# Reading a minibinder interface on a putative gamma-glutamylcyclotransferase

The target, a putative gamma-glutamylcyclotransferase from Posidoniimonas: MDVFTYGTLQADAIWRRVSQQECESVAGEAHGFLARRVRSADYPAMVEQEDGVVPGLVYVGVGPEAVRRLDAFEGAEYIRRPIAVRCADGRERRCQAYLLAPSCRGRLSDDPWTLDAFLGSDAYHRFTRTYVGFPTVEQDQP

The starting design, a helical minibinder of 85 residues: MSAEEIAAVFYDAMDAAASGDEERKRRAFRRLKRTLLENSLRELKEFLKHIGPRHQGILKELIEEHLEPRAARRVLRRLYAAARQ

Structure prediction before any mutation:
Amino acid sequence: MDVFTYGTLQADAIWRRVSQQECESVAGEAHGFLARRVRSADYPAMVEQEDGVVPGLVYVGVGPEAVRRLDAFEGAEYIRRPIAVRCADGRERRCQAYLLAPSCRGRLSDDPWTLDAFLGSDAYHRFTRTYVGFPTVEQDQP
Amino acid sequence: MSAEEIAAVFYDAMDAAASGDEERKRRAFRRLKRTLLENSLRELKEFLKHIGPRHQGILKELIEEHLEPRAARRVLRRLYAAARQ
């Protein structure tokens, strides 16, 4: 299946670490959505928004084990569902994407999030430490 | 407490840490500490699974940064034990 990413997973180092699968990718846009920074966090979330557009990266041919790892990484703050993505290669793809879970609606801020700002931040450099979590719950899965 | 209820306490501590309000921060981390010490290892395991590895990392850093060293060690020991279940 194809996966649309609009946040930290657009960083190749993070994608590879989390999914453990190398995938071809293509730029794309999700229309009818808005992405903003999650309150007090260094990552964004996406919600439905009429007239909104969210740019991102589509990873192509993502396997079921990689999807399982992505689901664990995103956790209960997100729900995964299919959306239409307009890709830079001229194709429209039906992609899996992670939207902010309805129960977490109050955690979306008005602050913008951009990949460029994230890549230049301490948050990006801290990723390897924060992703480790507590051994055994998640480390049996890497 | 349910995994969702424990997670709400954790999310509030994240917000408090970012707020710059020392009194709010002290209250939020006291509540977080109490919550993590008073719930069973089974409930903590479900909470850890619920929030996922990204948030587990954030939680560990918040505990180390904002709780007194003795309290942080107690809480972390319980979380490691819960994860091993």

The site has three parts. Binder helix 1 faces target R39, S40 and R107. The end of helix 3 and the start of helix 4 meet a central patch formed by target Y43 and the stretch from A72 to E77. Helices 3, 4 and 5 gather around target F134, which lies in a loop.

All structures and effects here are computed, with nothing measured in a lab. Each step makes one replacement in the template, meaning the best binder design so far, and is judged against it.

## Step 1: D to E at position 15

Binder D15, in helix 1, rests against target R39, forms salt bridges with R39 and R107, and hydrogen-bonds to S40. What happens when it becomes E, which has the same charge and one more methylene?

Prediction: The replacement is expected to reduce affinity, and the template stays. The binder can no longer be placed reliably on the target, so its new contacts are unknown. The acid's reach probably matters here as well as its charge.

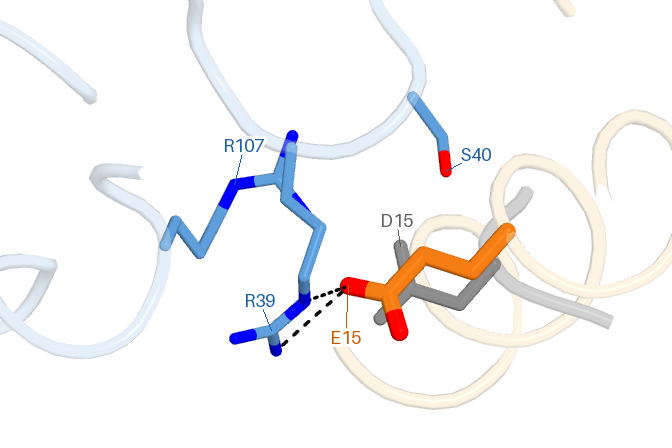
D to E at binder position 15, with the old side chain in gray, the new one in orange, and target R39, S40 and R107 in blue. Here and below, any dashes link polar atoms that lie close in one sampled model; the text follows the consensus of the predictions, so the two can differ.

## Step 2: K to Q at position 60

In helix 4, binder K60 lies against target F134. How does the design fare with an uncharged Q here?

Prediction: It is predicted to bind worse, so K60 is kept. No dependable model of the complex emerges to show why. Lysine's longer hydrocarbon stem may suit the aromatic ring, or its positive charge may contribute.

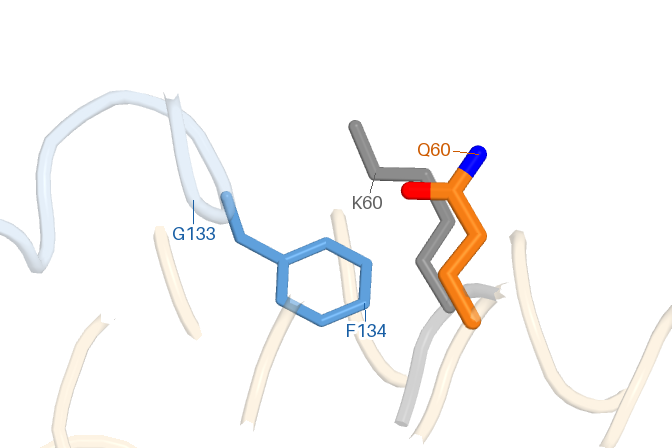
K to Q at binder position 60, with target G133 and F134.

## Step 3: L to T at position 48

Binder L48 reaches target F134 from helix 3. What is the effect of the smaller, more polar T?

Prediction: This replacement is predicted to be neutral and is not adopted. T48 still touches target F134, although binder L76 loses its contact with that ring. A full-sized hydrophobic side chain seems unnecessary at position 48.

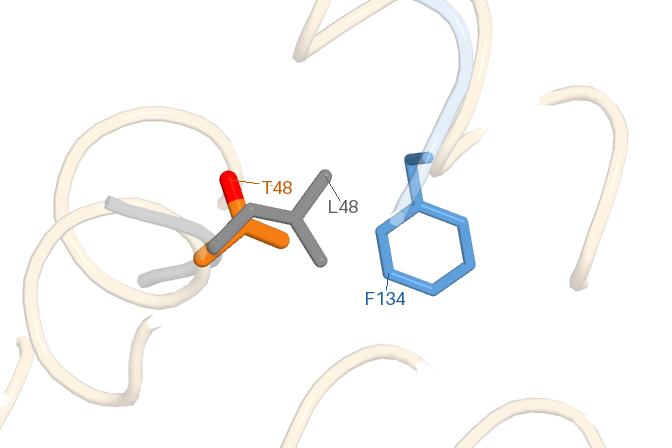
L to T at binder position 48, with target F134.

## Step 4: M to R at position 14

Binder M14, in helix 1, only grazes target S40 and R107. What follows from a long, positively charged R?

Prediction: Affinity is expected to stay about the same, and M14 remains. R14 rests on target S40, hydrogen-bonds to Y43 and forms a salt bridge with E77. It also brings its charge near target R107, and that repulsion may offset the new bonds.

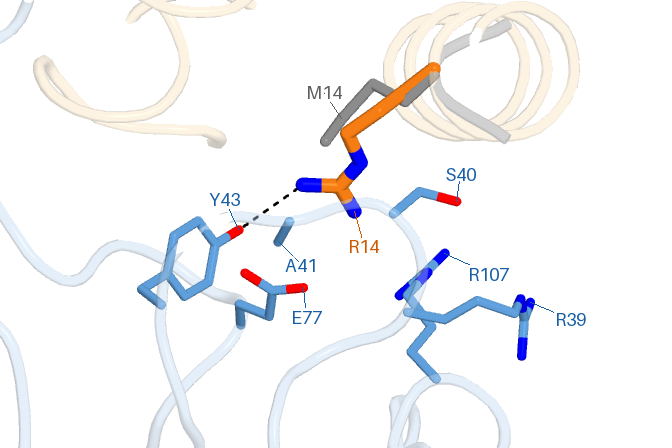
M to R at binder position 14, with target residues including S40, Y43, E77 and R107.

## Step 5: H to N at position 55

In helix 4, binder H55 sits against target Y43 and E77 and hydrogen-bonds to both. How does the small amide of N compare with the histidine ring?

Prediction: The variant is expected to be a far stronger binder and becomes the template. N55 keeps the hydrogen bonds and the packing against target Y43, but no longer presses on E77. Elsewhere, binder M14 gains contact with target A41, while binder P53 loses contact with target A72. A plausible reading is that the amide satisfies the same polar partners with less crowding.

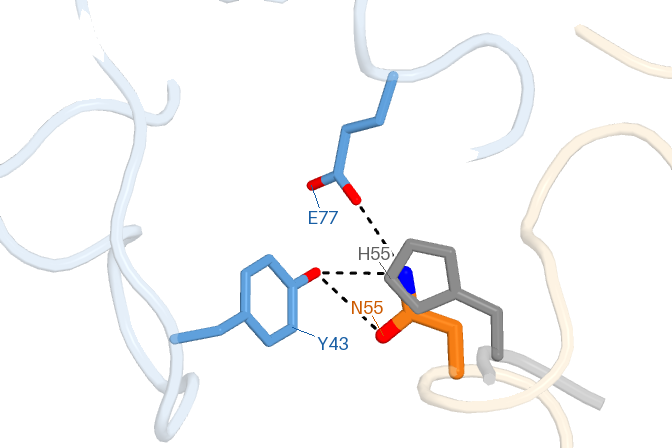
H to N at binder position 55, with target Y43 and E77.

## Step 6: D to G at position 15

Binder D15 now lies against target R39, pairs with its charge and hydrogen-bonds to target S40. What happens when G removes the side chain?

Prediction: The variant comes out behind in the prediction, so D15 stays. G15 makes only faint contact with target S40, and the salt bridge and hydrogen bond are gone. Together with step 1, this suggests a need for a carboxylate at aspartate's reach. Glycine may also loosen the helix.

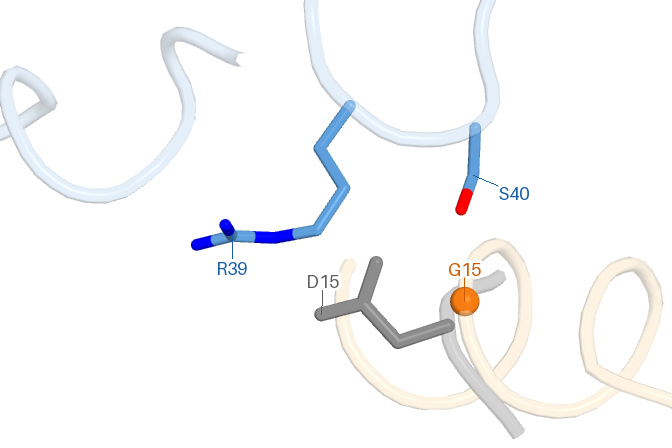
D to G at binder position 15, with target R39 and S40.

## Step 7: N to F at position 55

Binder N55 hydrogen-bonds to target Y43 and E77 and leans on Y43. What does an aromatic F do beside that tyrosine?

Prediction: It is predicted to be strongly deleterious, and N55 is retained. The modelled complex is too uncertain to read for contacts. Phenylalanine is bulky and its ring cannot replace the amide's hydrogen bonds, so the order of N, then H, then F points to a preference for a compact polar group.

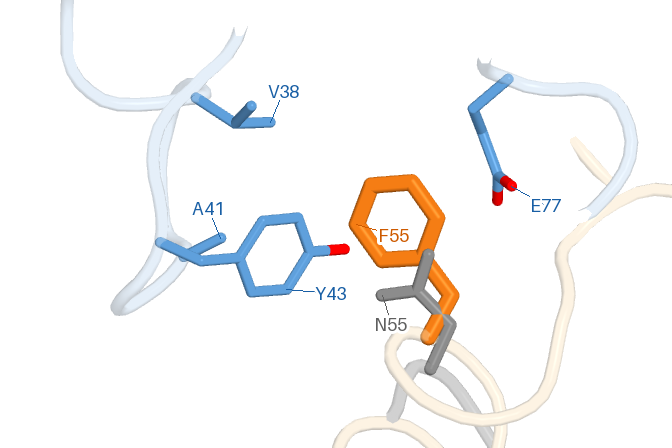
N to F at binder position 55, with target V38, A41, Y43 and E77.

## Step 8: Y to E at position 11

Binder Y11, in helix 1, lies against target E77 and R107. How does a negatively charged E fare near these oppositely charged residues?

Prediction: The design is predicted to bind far worse, leaving the template unchanged. It has no reliable placement on the target, so any explanation is tentative. Losing the broad ring surface and putting an acid near target E77 may outweigh any attraction to R107.

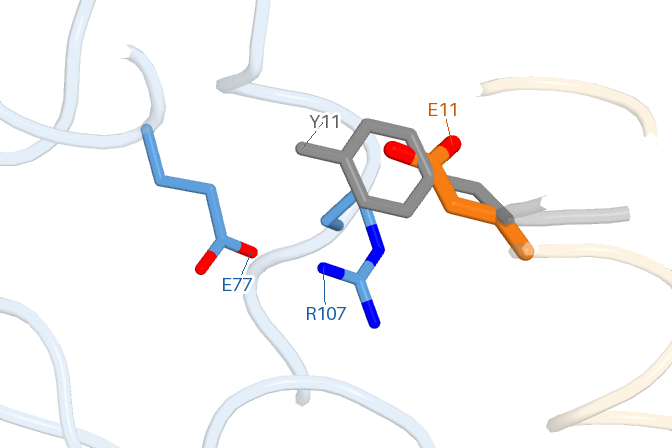
Y to E at binder position 11, with target E77 and R107.

## Step 9: M to K at position 14

In the current template, binder M14 contacts target S40 and A41. What changes with K, similarly flexible but charged at its tip?

Prediction: Little change in affinity is expected, and M14 stays. K14 touches target S40 and hydrogen-bonds to Y43, but sits near the like charge of R107. Binder D15 regains its salt bridge with target R107, while binder E61 loses packing against target R126. As with arginine, gains and costs appear to cancel.

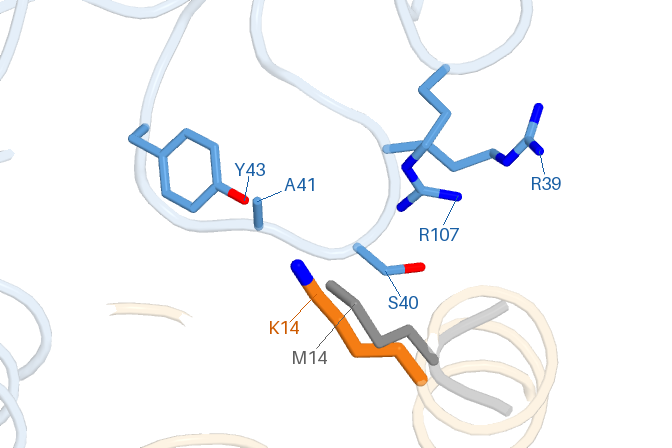
M to K at binder position 14, with target R39, S40, A41, Y43 and R107.

## Step 10: Y to L at position 80

From helix 5, binder Y80 leans on target F134. What is the result of trading its ring for the aliphatic L?

Prediction: The two designs come out about level in the prediction, so Y80 is kept. L80 contacts target P135 in place of F134. One nonpolar contact may substitute for the other, or this position may simply contribute little.

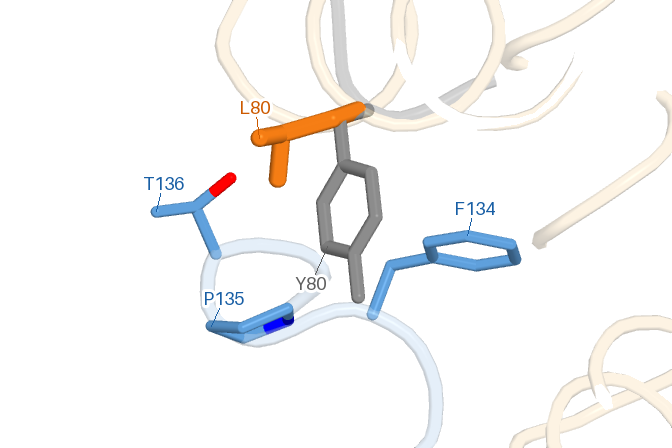
Y to L at binder position 80, with target F134, P135 and T136.

## Step 11: L to R at position 48

Binder L48 belongs to the hydrophobic cluster around target F134. How does the design respond to a charged R here?

Prediction: It is predicted to bind about as well, and the template stands. R48 leaves target F134 and merely brushes T136. Packing is also lost between binder Q56 and target G133, and between binder E61 and target R126. Since both T and R are tolerated, the leucine contact looks dispensable.

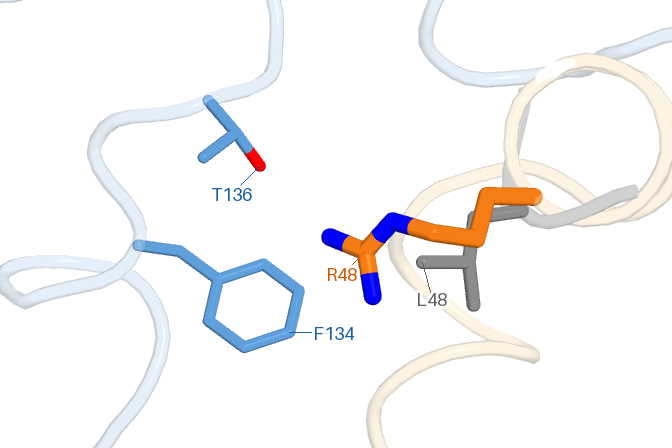
L to R at binder position 48, with target F134 and T136.

## Step 12: Y to R at position 80

Binder Y80 offers target F134 an aromatic neighbor. What if that neighbor is a positively charged R?

Prediction: The replacement is predicted to be neutral and is not carried forward. R80 still lies against target F134, as arginine's long stem and flat tip allow. With Y, L and R faring alike, side-chain identity seems to matter little here.

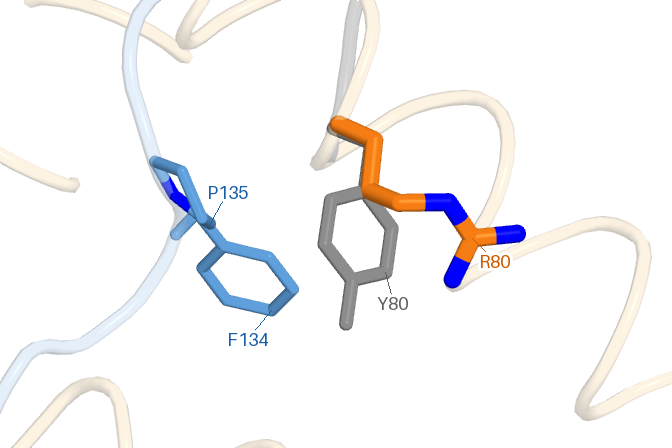
Y to R at binder position 80, with target F134 and P135.

## Step 13: P to V at position 53

Binder P53, at the start of helix 4, rests against target F73 and Y131. What does V, another small nonpolar residue, do in its place?

Prediction: It is expected to enhance affinity greatly, and this design becomes the template, carrying both V53 and N55. V53 forms backbone-to-backbone hydrogen bonds with target A72 and F73, and nestles against F73 and V132. Binder R54 gains a backbone hydrogen bond with target F73, and binder I58 now meets target Y43.

Proline lacks a backbone NH and restricts the chain's shape. Valine probably lets this segment pair with the target backbone while still offering a nonpolar side chain.

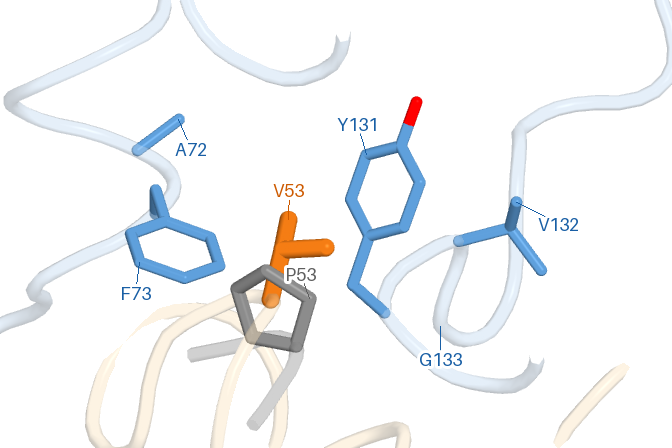
P to V at binder position 53, with target A72, F73, Y131, V132 and G133.

## Step 14: G to V at position 52

Binder G52, in the loop before helix 4, skims target A72, F73, E74 and G75. What is the effect of a V here too?

Prediction: The variant is expected to be a far weaker binder, so G52 stays. V52 presses on target Y43, E74 and E77 and makes a backbone hydrogen bond to E77, which also gains hydrogen bonds with binder Y11 and H50. However, binder V53 loses its backbone bond to target A72, and binder M14 and A18 lose their packing on target A41 and S40, respectively.

The added bulk, or the loss of glycine's flexibility, seems to shift the binder into a poorer fit despite the new contacts.

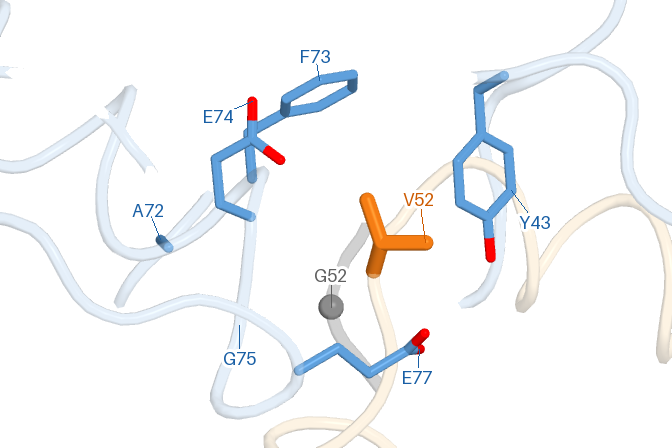
G to V at binder position 52, with target Y43, A72, F73, E74, G75 and E77.

## Step 15: K to I at position 49

Binder K49, in helix 3, has only a glancing contact with target G75. What comes of a branched, hydrophobic I?

Prediction: Predicted binding is essentially unchanged, and K49 remains. The contact of I49 with target G75 is just as marginal, which suggests there is no nonpolar surface within its reach.

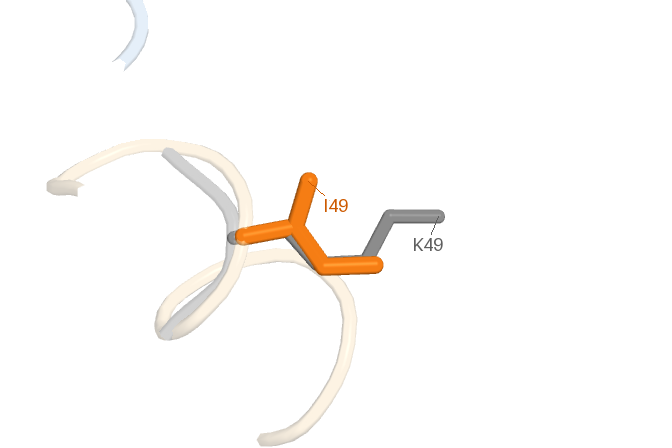
K to I at binder position 49, with no target residue near enough to be drawn.

## Step 16: K to R at position 49

Binder K49 still just brushes target G75. How does R, which keeps the charge and offers more hydrogen-bond donors, compare?

Prediction: It comes out about even in the prediction and is not adopted. R49 scarcely reaches target G75, although binder D15 regains packing against target R39. Position 49 appears too peripheral for these side chains to matter.

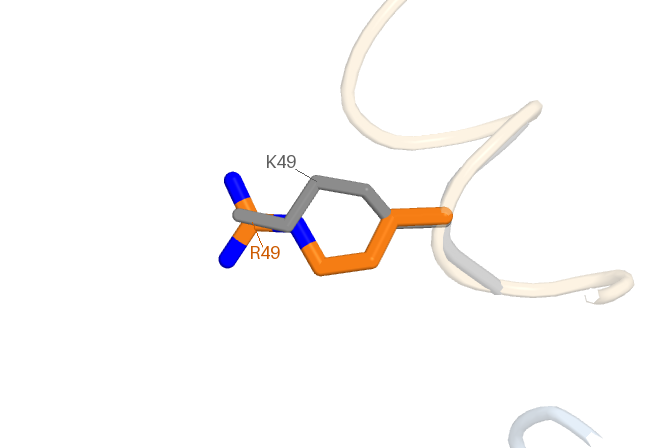
K to R at binder position 49, with no target residue close enough to show.

## Step 17: R to N at position 84

Near the end of helix 5, binder R84 lightly touches target V137. What happens with the shorter, uncharged N?

Prediction: Affinity is expected to be much the same, so the template keeps R84. N84 hydrogen-bonds to the backbone of target P135 and V137 and rests on T136, while binder D15 gains packing against target R39. Bonds so near a chain end may be too mobile or exposed to water to add much.

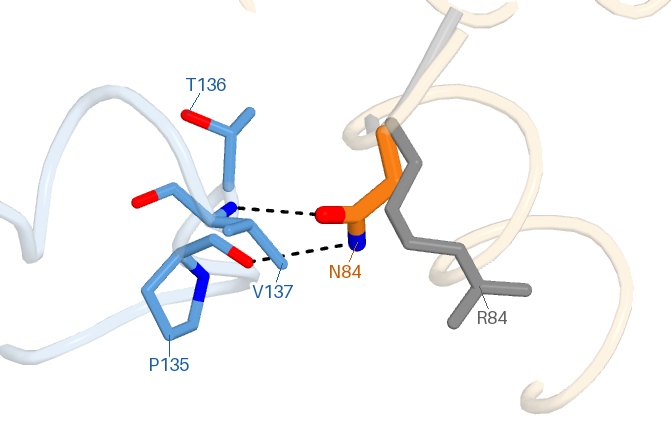
R to N at binder position 84, with target P135, T136 and V137.

## Step 18: H to F at position 50

Binder H50, in helix 3, lies against target A76, and their backbones share a hydrogen bond. What does the nonpolar ring of F change?

Prediction: The replacement is predicted to be neutral, and H50 stays. F50 has packing and backbone hydrogen bonds with both target A76 and E77. Binder Y11 also touches and hydrogen-bonds to target E77. The contacts alone do not explain why these additions bring no gain.

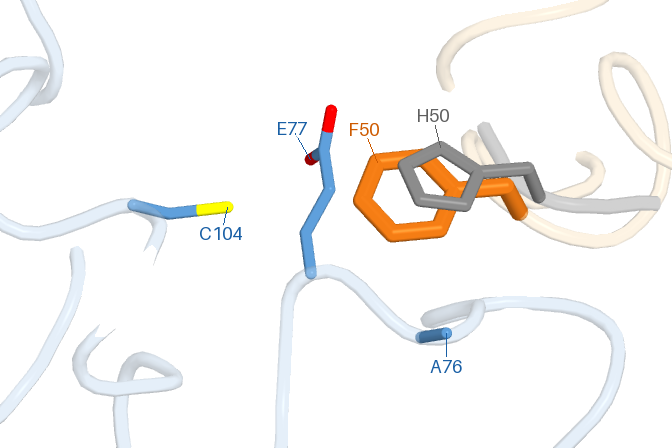
H to F at binder position 50, with target A76, E77 and C104.

## Step 19: H to E at position 50

Binder H50 meets target A76 through packing and a backbone hydrogen bond. How does an acidic E fare there?

Prediction: The variant is expected to bind about equally well, and the template is unchanged. E50 preserves both kinds of contact with target A76. H, F and E all make the same backbone bond, which may explain why such different side chains are interchangeable.

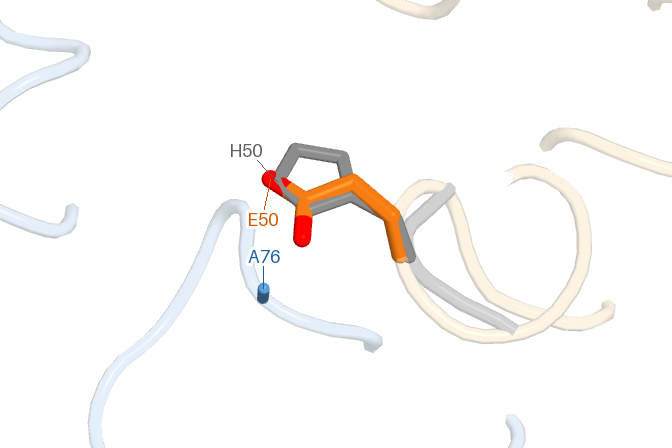
H to E at binder position 50, with target A76.

## The resulting design

The best design is the template from step 13, which combines H to N at position 55 with P to V at position 53. It is predicted to bind far better than the starting design, and its interface is modelled with confidence.

Its sequence: MSAEEIAAVFYDAMDAAASGDEERKRRAFRRLKRTLLENSLRELKEFLKHIGVRNQGILKELIEEHLEPRAARRVLRRLYAAARQ

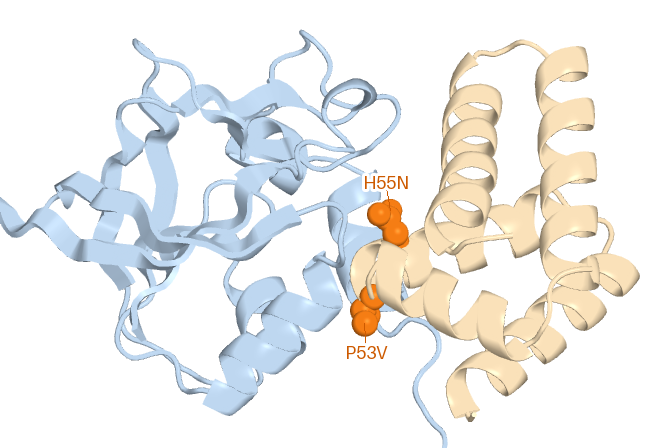
The whole final complex, with the target in pale blue, the binder in pale orange and the changed side chains, V53 and N55, as orange spheres.

## What this target wants from a binder

Above all, the predictions favor a close fit between the start of helix 4 and the target's central patch. That means glycine at binder position 52, a nonpolar residue with a free backbone NH such as valine at 53, and a compact amide at 55 to hydrogen-bond with target Y43 and E77. Between them, binder R54 forms a salt bridge with target E74, though no step tests it.

In helix 1, they favor tyrosine at position 11, against target R107, and aspartate at 15, beside target R39 and S40. Around target F134, they favor lysine over glutamine at binder position 60. Binder Q56, L76, L79 and A83 also surround that ring but are untested.

Binder positions 14, 48, 49, 50, 80 and 84 accept the replacements tried with no clear predicted gain, even where new bonds appear. The predictions argue against branched bulk at 52, proline at 53, a ring at 55, an acid at 11, and lengthening or removing the acidic side chain at 15.